Target, a histidine phosphatase family protein from Phenylobacterium: MGNQAHRPALILIRHAAPAQDPNVPPPQWPLSDEGRAAARALAAKLKNLAPVAVVSSPEIKALETVRILTEGLGLTVETDPAFAELHRPKWPFSDTATFEARVAHLLENPHLSIEGAEPAGEAAARFSEGLFRHATRPLMVGTHGTILAAYLGLETGRCDADLWKSLRLPEALVLDADRRLIERISV

Starting binder, a 94-residue minibinder: HLESLSDDSKIDLATAIKWRRAFVLEEILARGARPSRSEAEEFSRASRADLEEFEELLRAGRAEEALELFDAILRRYARLKRRLERRRARARRR

Structure prediction before any mutation:
Amino acid sequence: MGNQAHRPALILIRHAAPAQDPNVPPPQWPLSDEGRAAARALAAKLKNLAPVAVVSSPEIKALETVRILTEGLGLTVETDPAFAELHRPKWPFSDTATFEARVAHLLENPHLSIEGAEPAGEAAARFSEGLFRHATRPLMVGTHGTILAAYLGLETGRCDADLWKSLRLPEALVLDADRRLIERISV
Amino acid sequence: HLESLSDDSKIDLATAIKWRRAFVLEEILARGARPSRSEAEEFSRASRADLEEFEELLRAGRAEEALELFDAILRRYARLKRRLERRRARARRR
């Protein structure tokens, strides 16, 4: 087998659905029962990818997701805040359309802080630094939708809001060694 | 003219350099040059300090000094890449 750039190098995971609780800070939300079931279904679809290392955002919904996905693989799940969601602590709760418009605006302007949020370009760079610290491949990474869209936009310098809107909860994005998206796996 | 960007897009030069740095790190990893965890953390810490200084020079209007620092940052990336590639080559001979 020759060296092929199309072999999986990164398995990037958008976490499964959390149990939203207004009395708990969002980074501390666990998975819902539906989210756990979806993560198990995704695990079945990922059996042939065989990651040799796994790291996660410290946010509980992401950590729980990858623990389910790697159950039985004998891997220690590490955490690294480099993979935490794009920071937007000052964004108010809003309806879906307003939230989506804010995210699109932020992704389309990766150098700007939109309403106090971390610029998308900074989130992408932070993610890459995490990947550099966790250099073993194939690597599974538990993370979040907005920072994934920001990271995938690094090569072009433009972040893809349409990609962000199309992400499922949960979903695996499989990249090769050249950062090409070779497969999207969802349930 | 440059200040009349039609889409009102504004690219912070410091952010663009952070992206360029991230892209270079990804290229290093794609070629199989794998740092240890402590090497990666030390490199990231030193690189972050350089980027903070770069941002400060830009805010102070010291563009030529900022460009010289940027070149130094790229040379550090190249040295790390060569070191890791040499170490990888030695390990494969075992």
């Amino acid at each position: 087998m020759g060296n092929q750039a199309h072999r999986p190098a990164l398995i990037l995971i958008r976490h499964a659905a959390p149990a939203q609780d207004p009395n708990v800070p969002p980074p501390q939300w666990p998975l819902s029962d539906e989210g756990r079931a979806a993560a198990r279904a995704l695990a079945a679809k990922l059996k042939n990818l065989a990651p040799v290392a796994v790291v996660s955002s410290p946010e509980i919904k992401a950590l729980e997701t990858v623990r389910i996905l790697t159950e039985g693989l004998g891997l220690t799940v590490e955490t690294d805040p480099a993979f935490a969601e794009l920071h937007r602590p000052k964004w108010p709760f809003s309806d879906t359309a307003t939230f989506e418009a804010r995210v699109a605006h932020l992704l389309e302007n990766p150098h700007l802080s939109i309403e106090g949020a971390e610029p998308a370009g900074e989130a992408a760079a932070r993610f890459s630094e995490g990947l550099f610290r966790h250099a073993t491949r194939p690597l599974m990474v538990g993370t979040h939708g907005t920072i994934l869209a920001a990271y995938l936009g690094l090569e072009t310098g433009r972040c893809d809001a349409d990609l962000w809107k199309s992400l499922r909860l949960p979903e695996a994005l499989v990249l090769d060694a050249d950062r090409r998206l070779i497969e999207r796996i969802s349930v | 003219h440059l200040e009349s960007l039609s889409d009102d897009s504004k690219i912070d030069l410091a952010t663009a350099i952070k992206w360029r740095r991230a892209f270079v790190l990804e290229e290093i990893l794609a070629r199989g040059a794998r740092p240890s965890r402590s090497e990666a953390e030390e490199f990231s810490r030193a690189s972050r300090a350089d980027l903070e200084e770069f941002e400060e020079l830009l805010r102070a209007g010291r563009a030529e000094e900022a460009l010289e620092l940027f070149d130094a940052i790229l040379r550090r990336y190249a040295r790390l890449k060569r070191r890791l590639e040499r170490r990888r080559a030695r390990a494969r001979r075992r």

The binder lays its first helix across a largely helical target surface, from H111 past E122, E129 and L154 to the exposed ring of F132. Its second and third helices also reach target F132. All structures and binding effects here are computed, and only experiments could confirm them.

Each design is compared with the reference, the best binder so far. Substitutions are always in the binder, and residues numbered above 100 belong to the target.

## Design 1

I11R+R48H is predicted to be advantageous. On helix 1, I11 only grazes target H111, and R11 is similarly peripheral, near S113 and P119. On helix 2, R48 forms a salt bridge with target E129 but lies near the like-charged R133. H48 hydrogen-bonds to E129 and packs against it, plausibly keeping a polar partner while easing repulsion. Binder I28 also gains contact with F132. The pair becomes the reference.

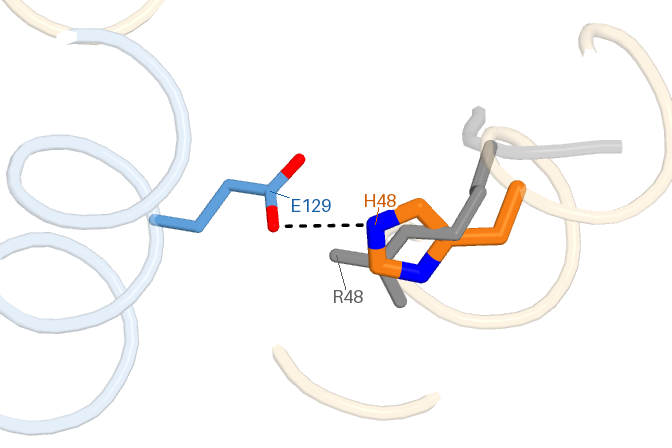
R48H beside target E129, with the old side chain gray, the new one orange and target residues blue. In every panel, a dashed line is a polar contact in that particular model; the description keeps to bonds found in a majority of the models.

## Design 2

R11Q+L25E+L29E+A30I is predicted to be severely damaging, leaving no reliable bound pose. Binder R11 and A30 make only marginal contacts, but L25 and L29 on helix 1 both cover target F132. Replacing them with carboxylates beside an aromatic ring and the acidic E129 is the likeliest cause.

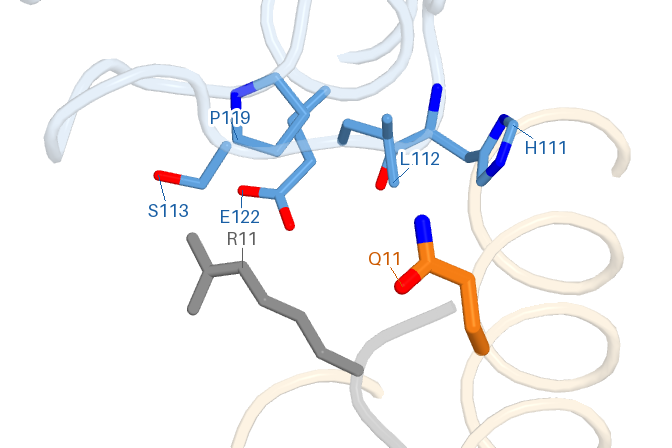
R11Q overlaid on the reference pose, near target H111, S113, P119 and E122.

## Design 3

L29W+R34L is also predicted to be very damaging. In the reference, L29 fits against target L131 and F132, while the loop residue R34 hydrogen-bonds to the A135 backbone. Tryptophan may be too bulky, and a leucine side chain cannot donate that bond. With no dependable pose, the two effects cannot be separated.

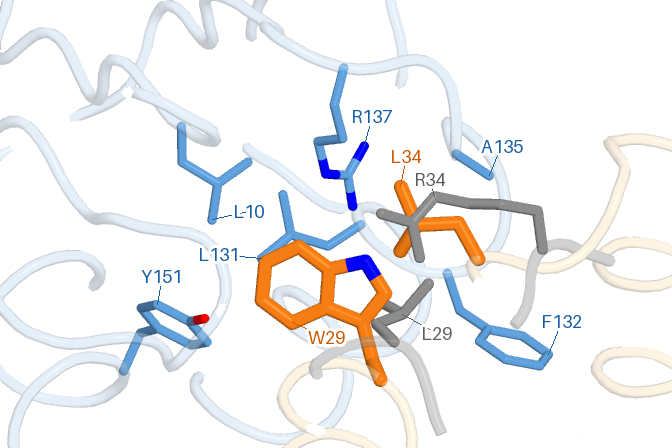
L29W and R34L with target L131, F132, A135 and R137.

## Design 4

For D12N+W19L+I28M+L29Y, the predicted effect is strongly damaging, and placement becomes uncertain. Binder W19 on helix 1 spreads over target P110, G121, L154, G157 and C159. Glycines leave room for a broad ring to approach the backbone, and leucine probably underfills that space. The other substitutions alter contacts with H111 and F132 and may share responsibility.

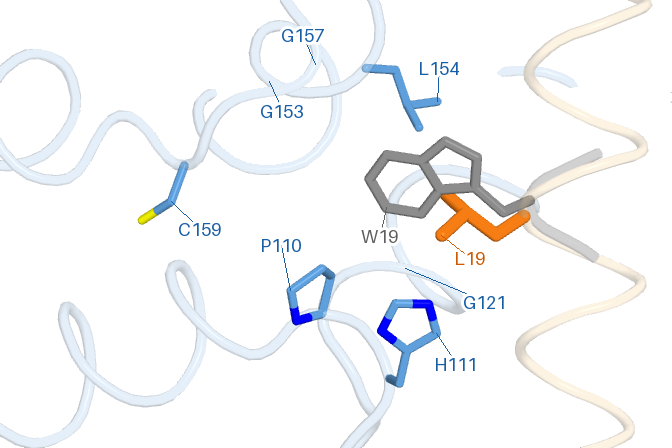
W19L among target P110, G121, L154, G157 and C159.

## Design 5

R37Y+L84K is predicted to be highly damaging. R37 on helix 2 forms a salt bridge with target E78 and hydrogen-bonds to H134 and the R133 backbone, a network tyrosine is unlikely to reproduce. L84 on helix 3 only brushes F132, though lysine could disturb the binder's own packing. No convincing complex emerges.

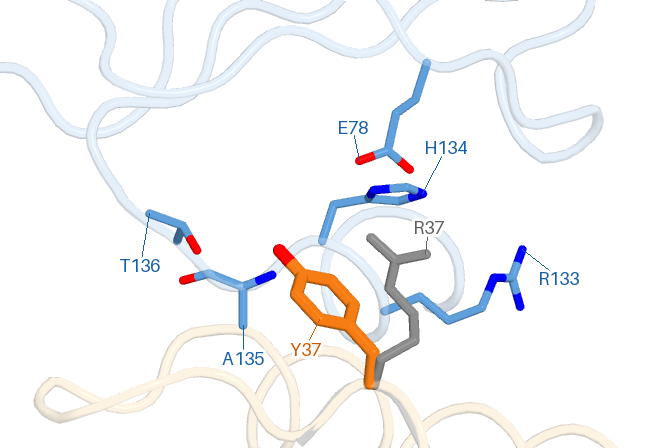
R37Y overlaid on the reference pose, near target E78, R133 and H134.

## Design 6

The prediction for R21S+R37N is again severely damaging, without a credible pose. The binder's arginines form salt bridges with the target, R21 to E129 and R37 to E78. Serine and asparagine remain polar but lack the charge and reach, which suggests that polarity alone is insufficient at one or both positions.

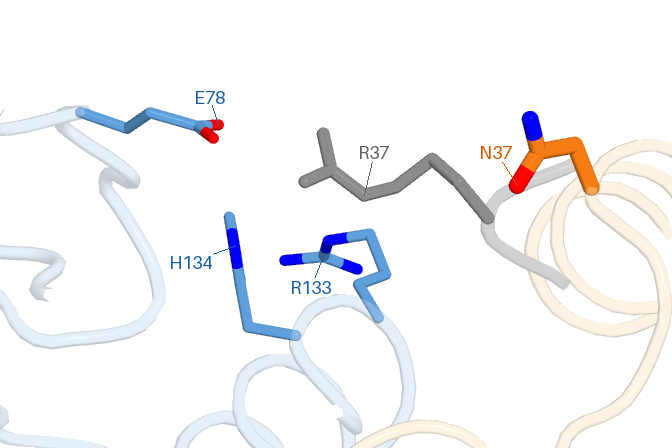
R37N overlaid on the reference pose, beside target E78, R133 and H134.

## Design 7

F23W+A30L is predicted to be very damaging. F23 on helix 1 rests against target E155, and A30 in the following loop just reaches A177 and D178. Both replacements add hydrophobic bulk near acidic residues. Crowding is possible, but the pose is unresolved and these modest contacts do not explain so large a loss.

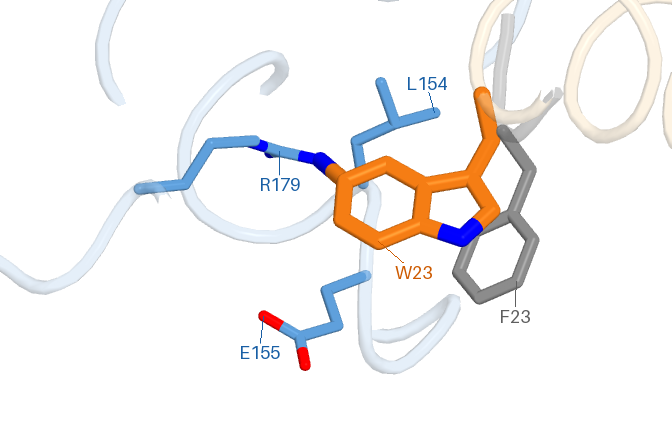
F23W near target L154, E155 and R179.

## Design 8

T15A+A22L+E41Q+L80A is predicted to be strongly damaging and yields no trustworthy pose. Binder T15 packs on target H111 and hydrogen-bonds to E122 through a hydroxyl that alanine lacks. A22 sits against A125 and L154, where leucine may hold the helices apart. E41 on R133 and L80 on F132 change too, so the cause remains open.

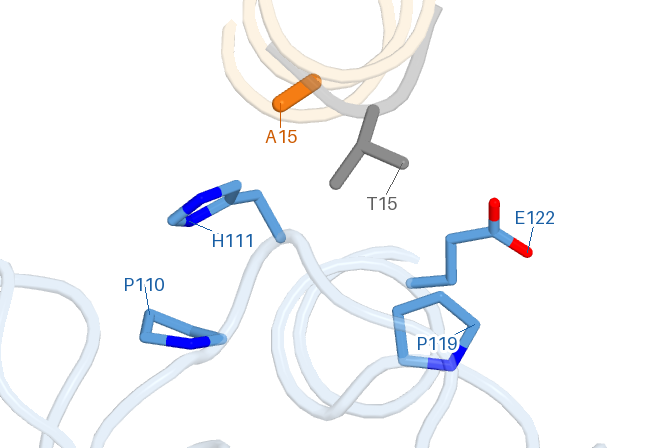
T15A overlaid on the reference pose, near target H111, P119 and E122.

## Design 9

With T15I+L29Q, the predicted effect is heavily damaging, and the binder finds no settled position. Isoleucine removes the hydroxyl that binder T15 offers target E122, while glutamine brings a polar amide to the nonpolar L131 and F132. Each plausibly mismatches its surroundings.

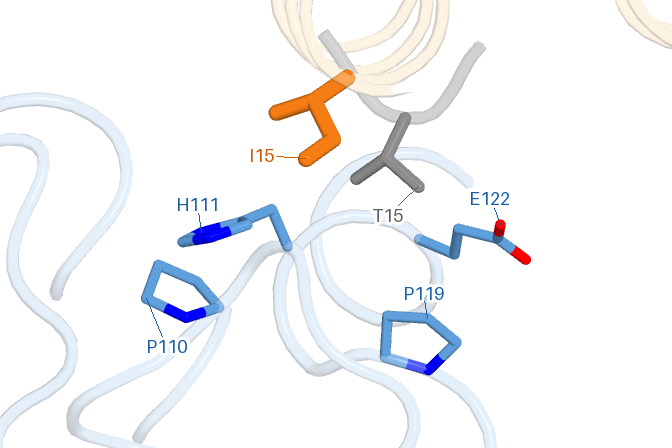
T15I overlaid on the reference pose, beside target H111, P119 and E122.

## Design 10

L25A+E26S+L29A+L80F is predicted to be severely damaging, with no well-defined complex. The alanines strip hydrophobic cover from target F132, which binder L80 also contacts. E26 on helix 1 hydrogen-bonds to target S128 and Y151 and pairs with R179. Serine is uncharged and probably too short to span those partners.

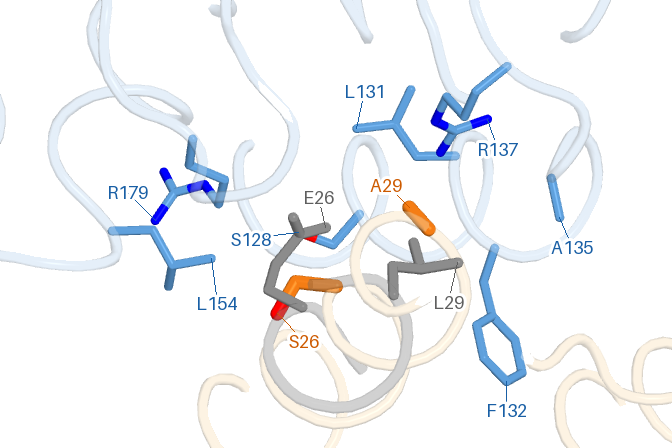
E26S and L29A overlaid on the reference pose, near target S128, L131, F132 and R179.

## Design 11

R21K+E26R+E41R+L80H is predicted to be highly damaging, and again the pose is uncertain. Lysine preserves the charge facing target E129, but the glutamate replacements put positive charges beside target R179 and R133. Repulsion is a reasonable inference, perhaps compounded by a more polar residue at binder position 80, next to F132.

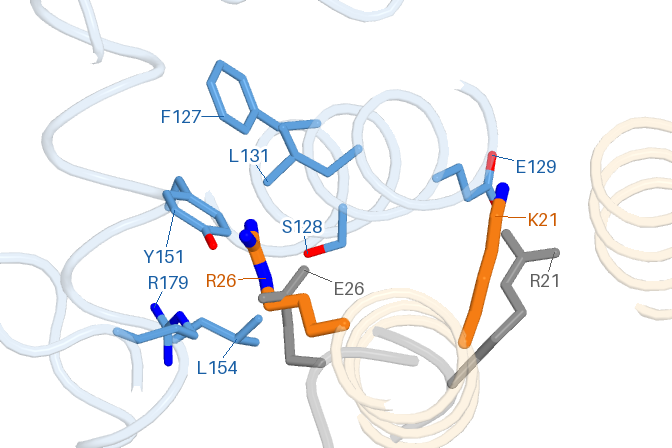
E26R and R21K overlaid on the reference pose, near target S128, E129, Y151 and R179.

## Design 12

A40Y+L80F is predicted to be very damaging, with no reliable placement. Binder A40 on helix 2 lies against target F132 and R133, and L80 reaches F132 from helix 3. Extra aromatic rings might seem suitable partners for phenylalanine, but they probably overfill the space around it.

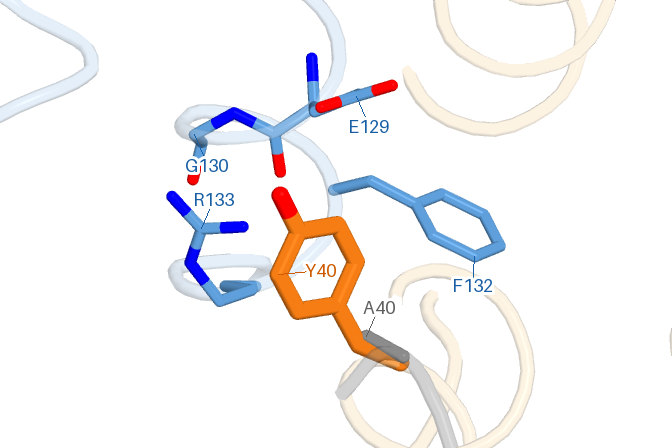
A40Y overlaid on the reference pose, beside target E129, F132 and R133.

## Design 13

T15S+F23Q is predicted to be advantageous. Binder S15 keeps a hydroxyl, unlike the earlier alanine and isoleucine, and hydrogen-bonds to target H111 instead of E122. Q23 packs against L154, whereas F23 lay on E155. Binder W19 gains contact with H111 and G153 as D12 loses its packing on H111. The smaller side chains may let helix 1 seat better. Both enter the reference.

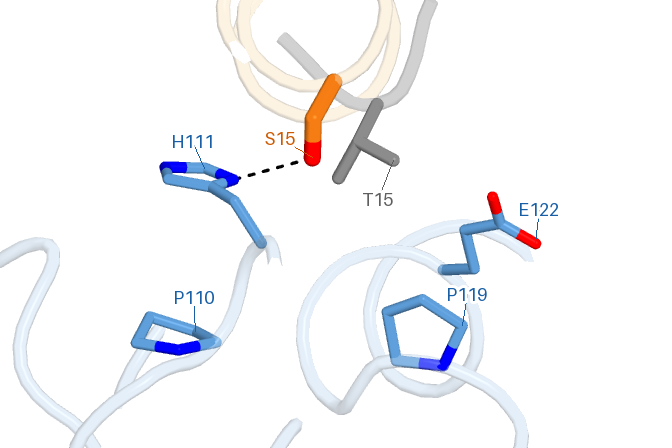
T15S with target P110, H111, P119 and E122.

## Design 14

D12Q+A16K+K18Q+L29M is predicted to be strongly advantageous. The longer Q12 and K16 turn glancing contacts with target H111 into packing, and Q12 also lies against L112. Q18 gives up the salt bridge from K18 to E122, while binder R11 now packs on that glutamate.

M29 stays on F132, although its L131 contact recedes and binder I28 leaves F132. Flexible, nonpolar methionine may fit where polar, tiny or aromatic replacements apparently do not. No substitution can be credited alone, and all four carry forward.

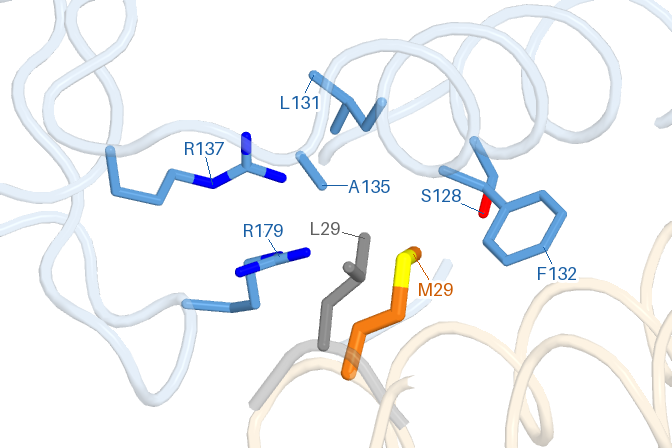
L29M near target S128, L131, F132 and A135.

## Design 15

The prediction for A30S+A40G+S44L+R94Q is advantageous. On helix 2, G40 largely withdraws from target F132, while L44 keeps the serine's contact with that ring and extends to E129. Moving bulk one turn along the helix may improve the fit. S30 loosens its contact with target D178, and binder R88 loses a hydrogen bond to that residue's backbone. Position 94 has no stable target contact before or after. This design becomes the reference.

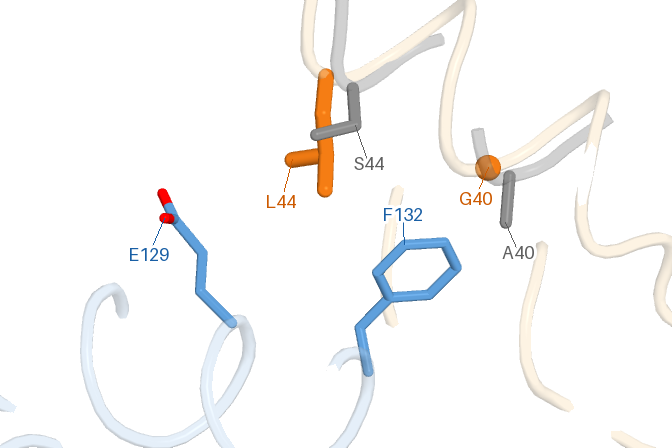
S44L and A40G beside target E129 and F132.

## Design 16

L25H+G32R+E41I+L44Y is predicted to be strongly damaging, although a pose is retained. H25 still touches target F132 but loses the leucine's packing on S128 and E129. I41 and Y44 keep their predecessors' partners, while binder R37 loses its hold on F132 and M29 leaves L131, which it touches again in the reference.

In the loop, R32 gains packing and a backbone hydrogen bond with target D178 but approaches the like-charged R180. Poorer packing around F132 probably outweighs the new contacts.

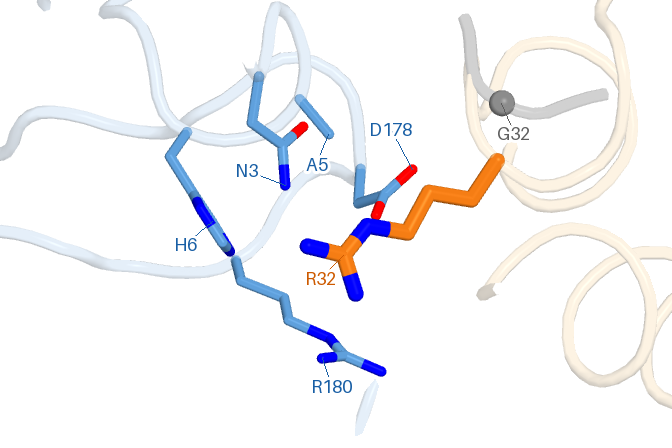
G32R near target D178 and R180.

## Design 17

K16A+A91R is predicted to be tolerated, with essentially no change. Binder A16 still packs on target H111, and position 91 on helix 3 makes no lasting target contact with either side chain. The lysine therefore seems dispensable, and may have contributed little to the gain in design 14. The reference stays as it is.

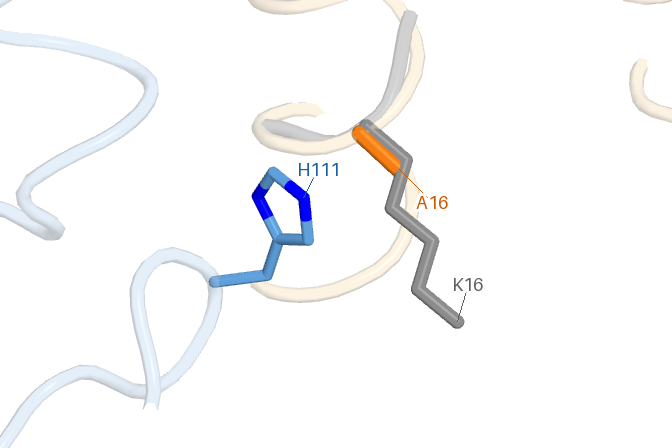
K16A beside target H111.

## The resulting binder

Design 15 is the best overall, with a confidently modelled interface and predicted binding far better than the start. It carries I11R+D12Q+T15S+A16K+K18Q+F23Q+L29M+A30S+A40G+S44L+R48H+R94Q.

Final sequence: HLESLSDDSKRQLASKIQWRRAQVLEEIMSRGARPSRSEGEEFLRASHADLEEFEELLRAGRAEEALELFDAILRRYARLKRRLERRRARARRQ

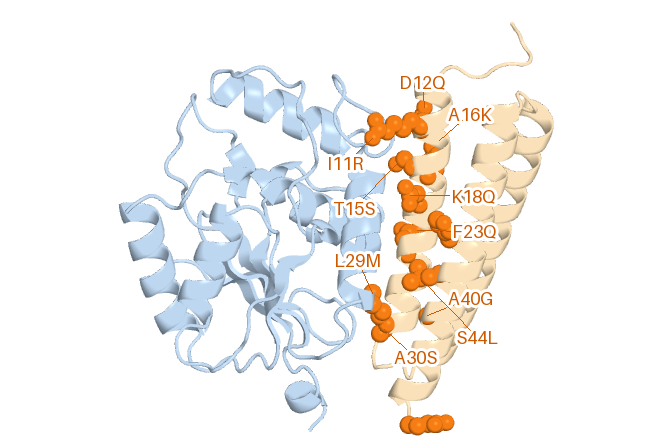
The final complex, with the target pale blue, the binder pale orange and side chains that differ from the start as orange spheres.

## What this target wants

The predictions favor an interface carried mainly by helix 1, though the substitutions come in groups and each positional preference is an inference. Binder W19 supplies a broad ring over target G121, G153, L154 and G157, with a small A22 against A125. Target F132 suits nonpolar, nonaromatic partners: leucine at binder positions 25 and 44, methionine or leucine at 29, and a very small residue at 40.

Around this packing, the models favor matched polar groups. Binder E26 engages target S128, Y151 and R179, while R21 pairs with E129 and R11 with E122. S15 offers a hydroxyl to H111, with Q12 packing alongside, and Q23 and R37 hydrogen-bond to the target backbone at L154 and F132. Position 16 accepts lysine or alanine.

The computed results argue against polar or tiny residues at binder positions 25 and 29, added aromatic bulk around target F132, and larger hydrophobic residues at 22 and 30. They also discourage shrinking W19, removing the hydroxyl at 15, replacing R21, R37 or L80, and placing positive charges against the target's arginines.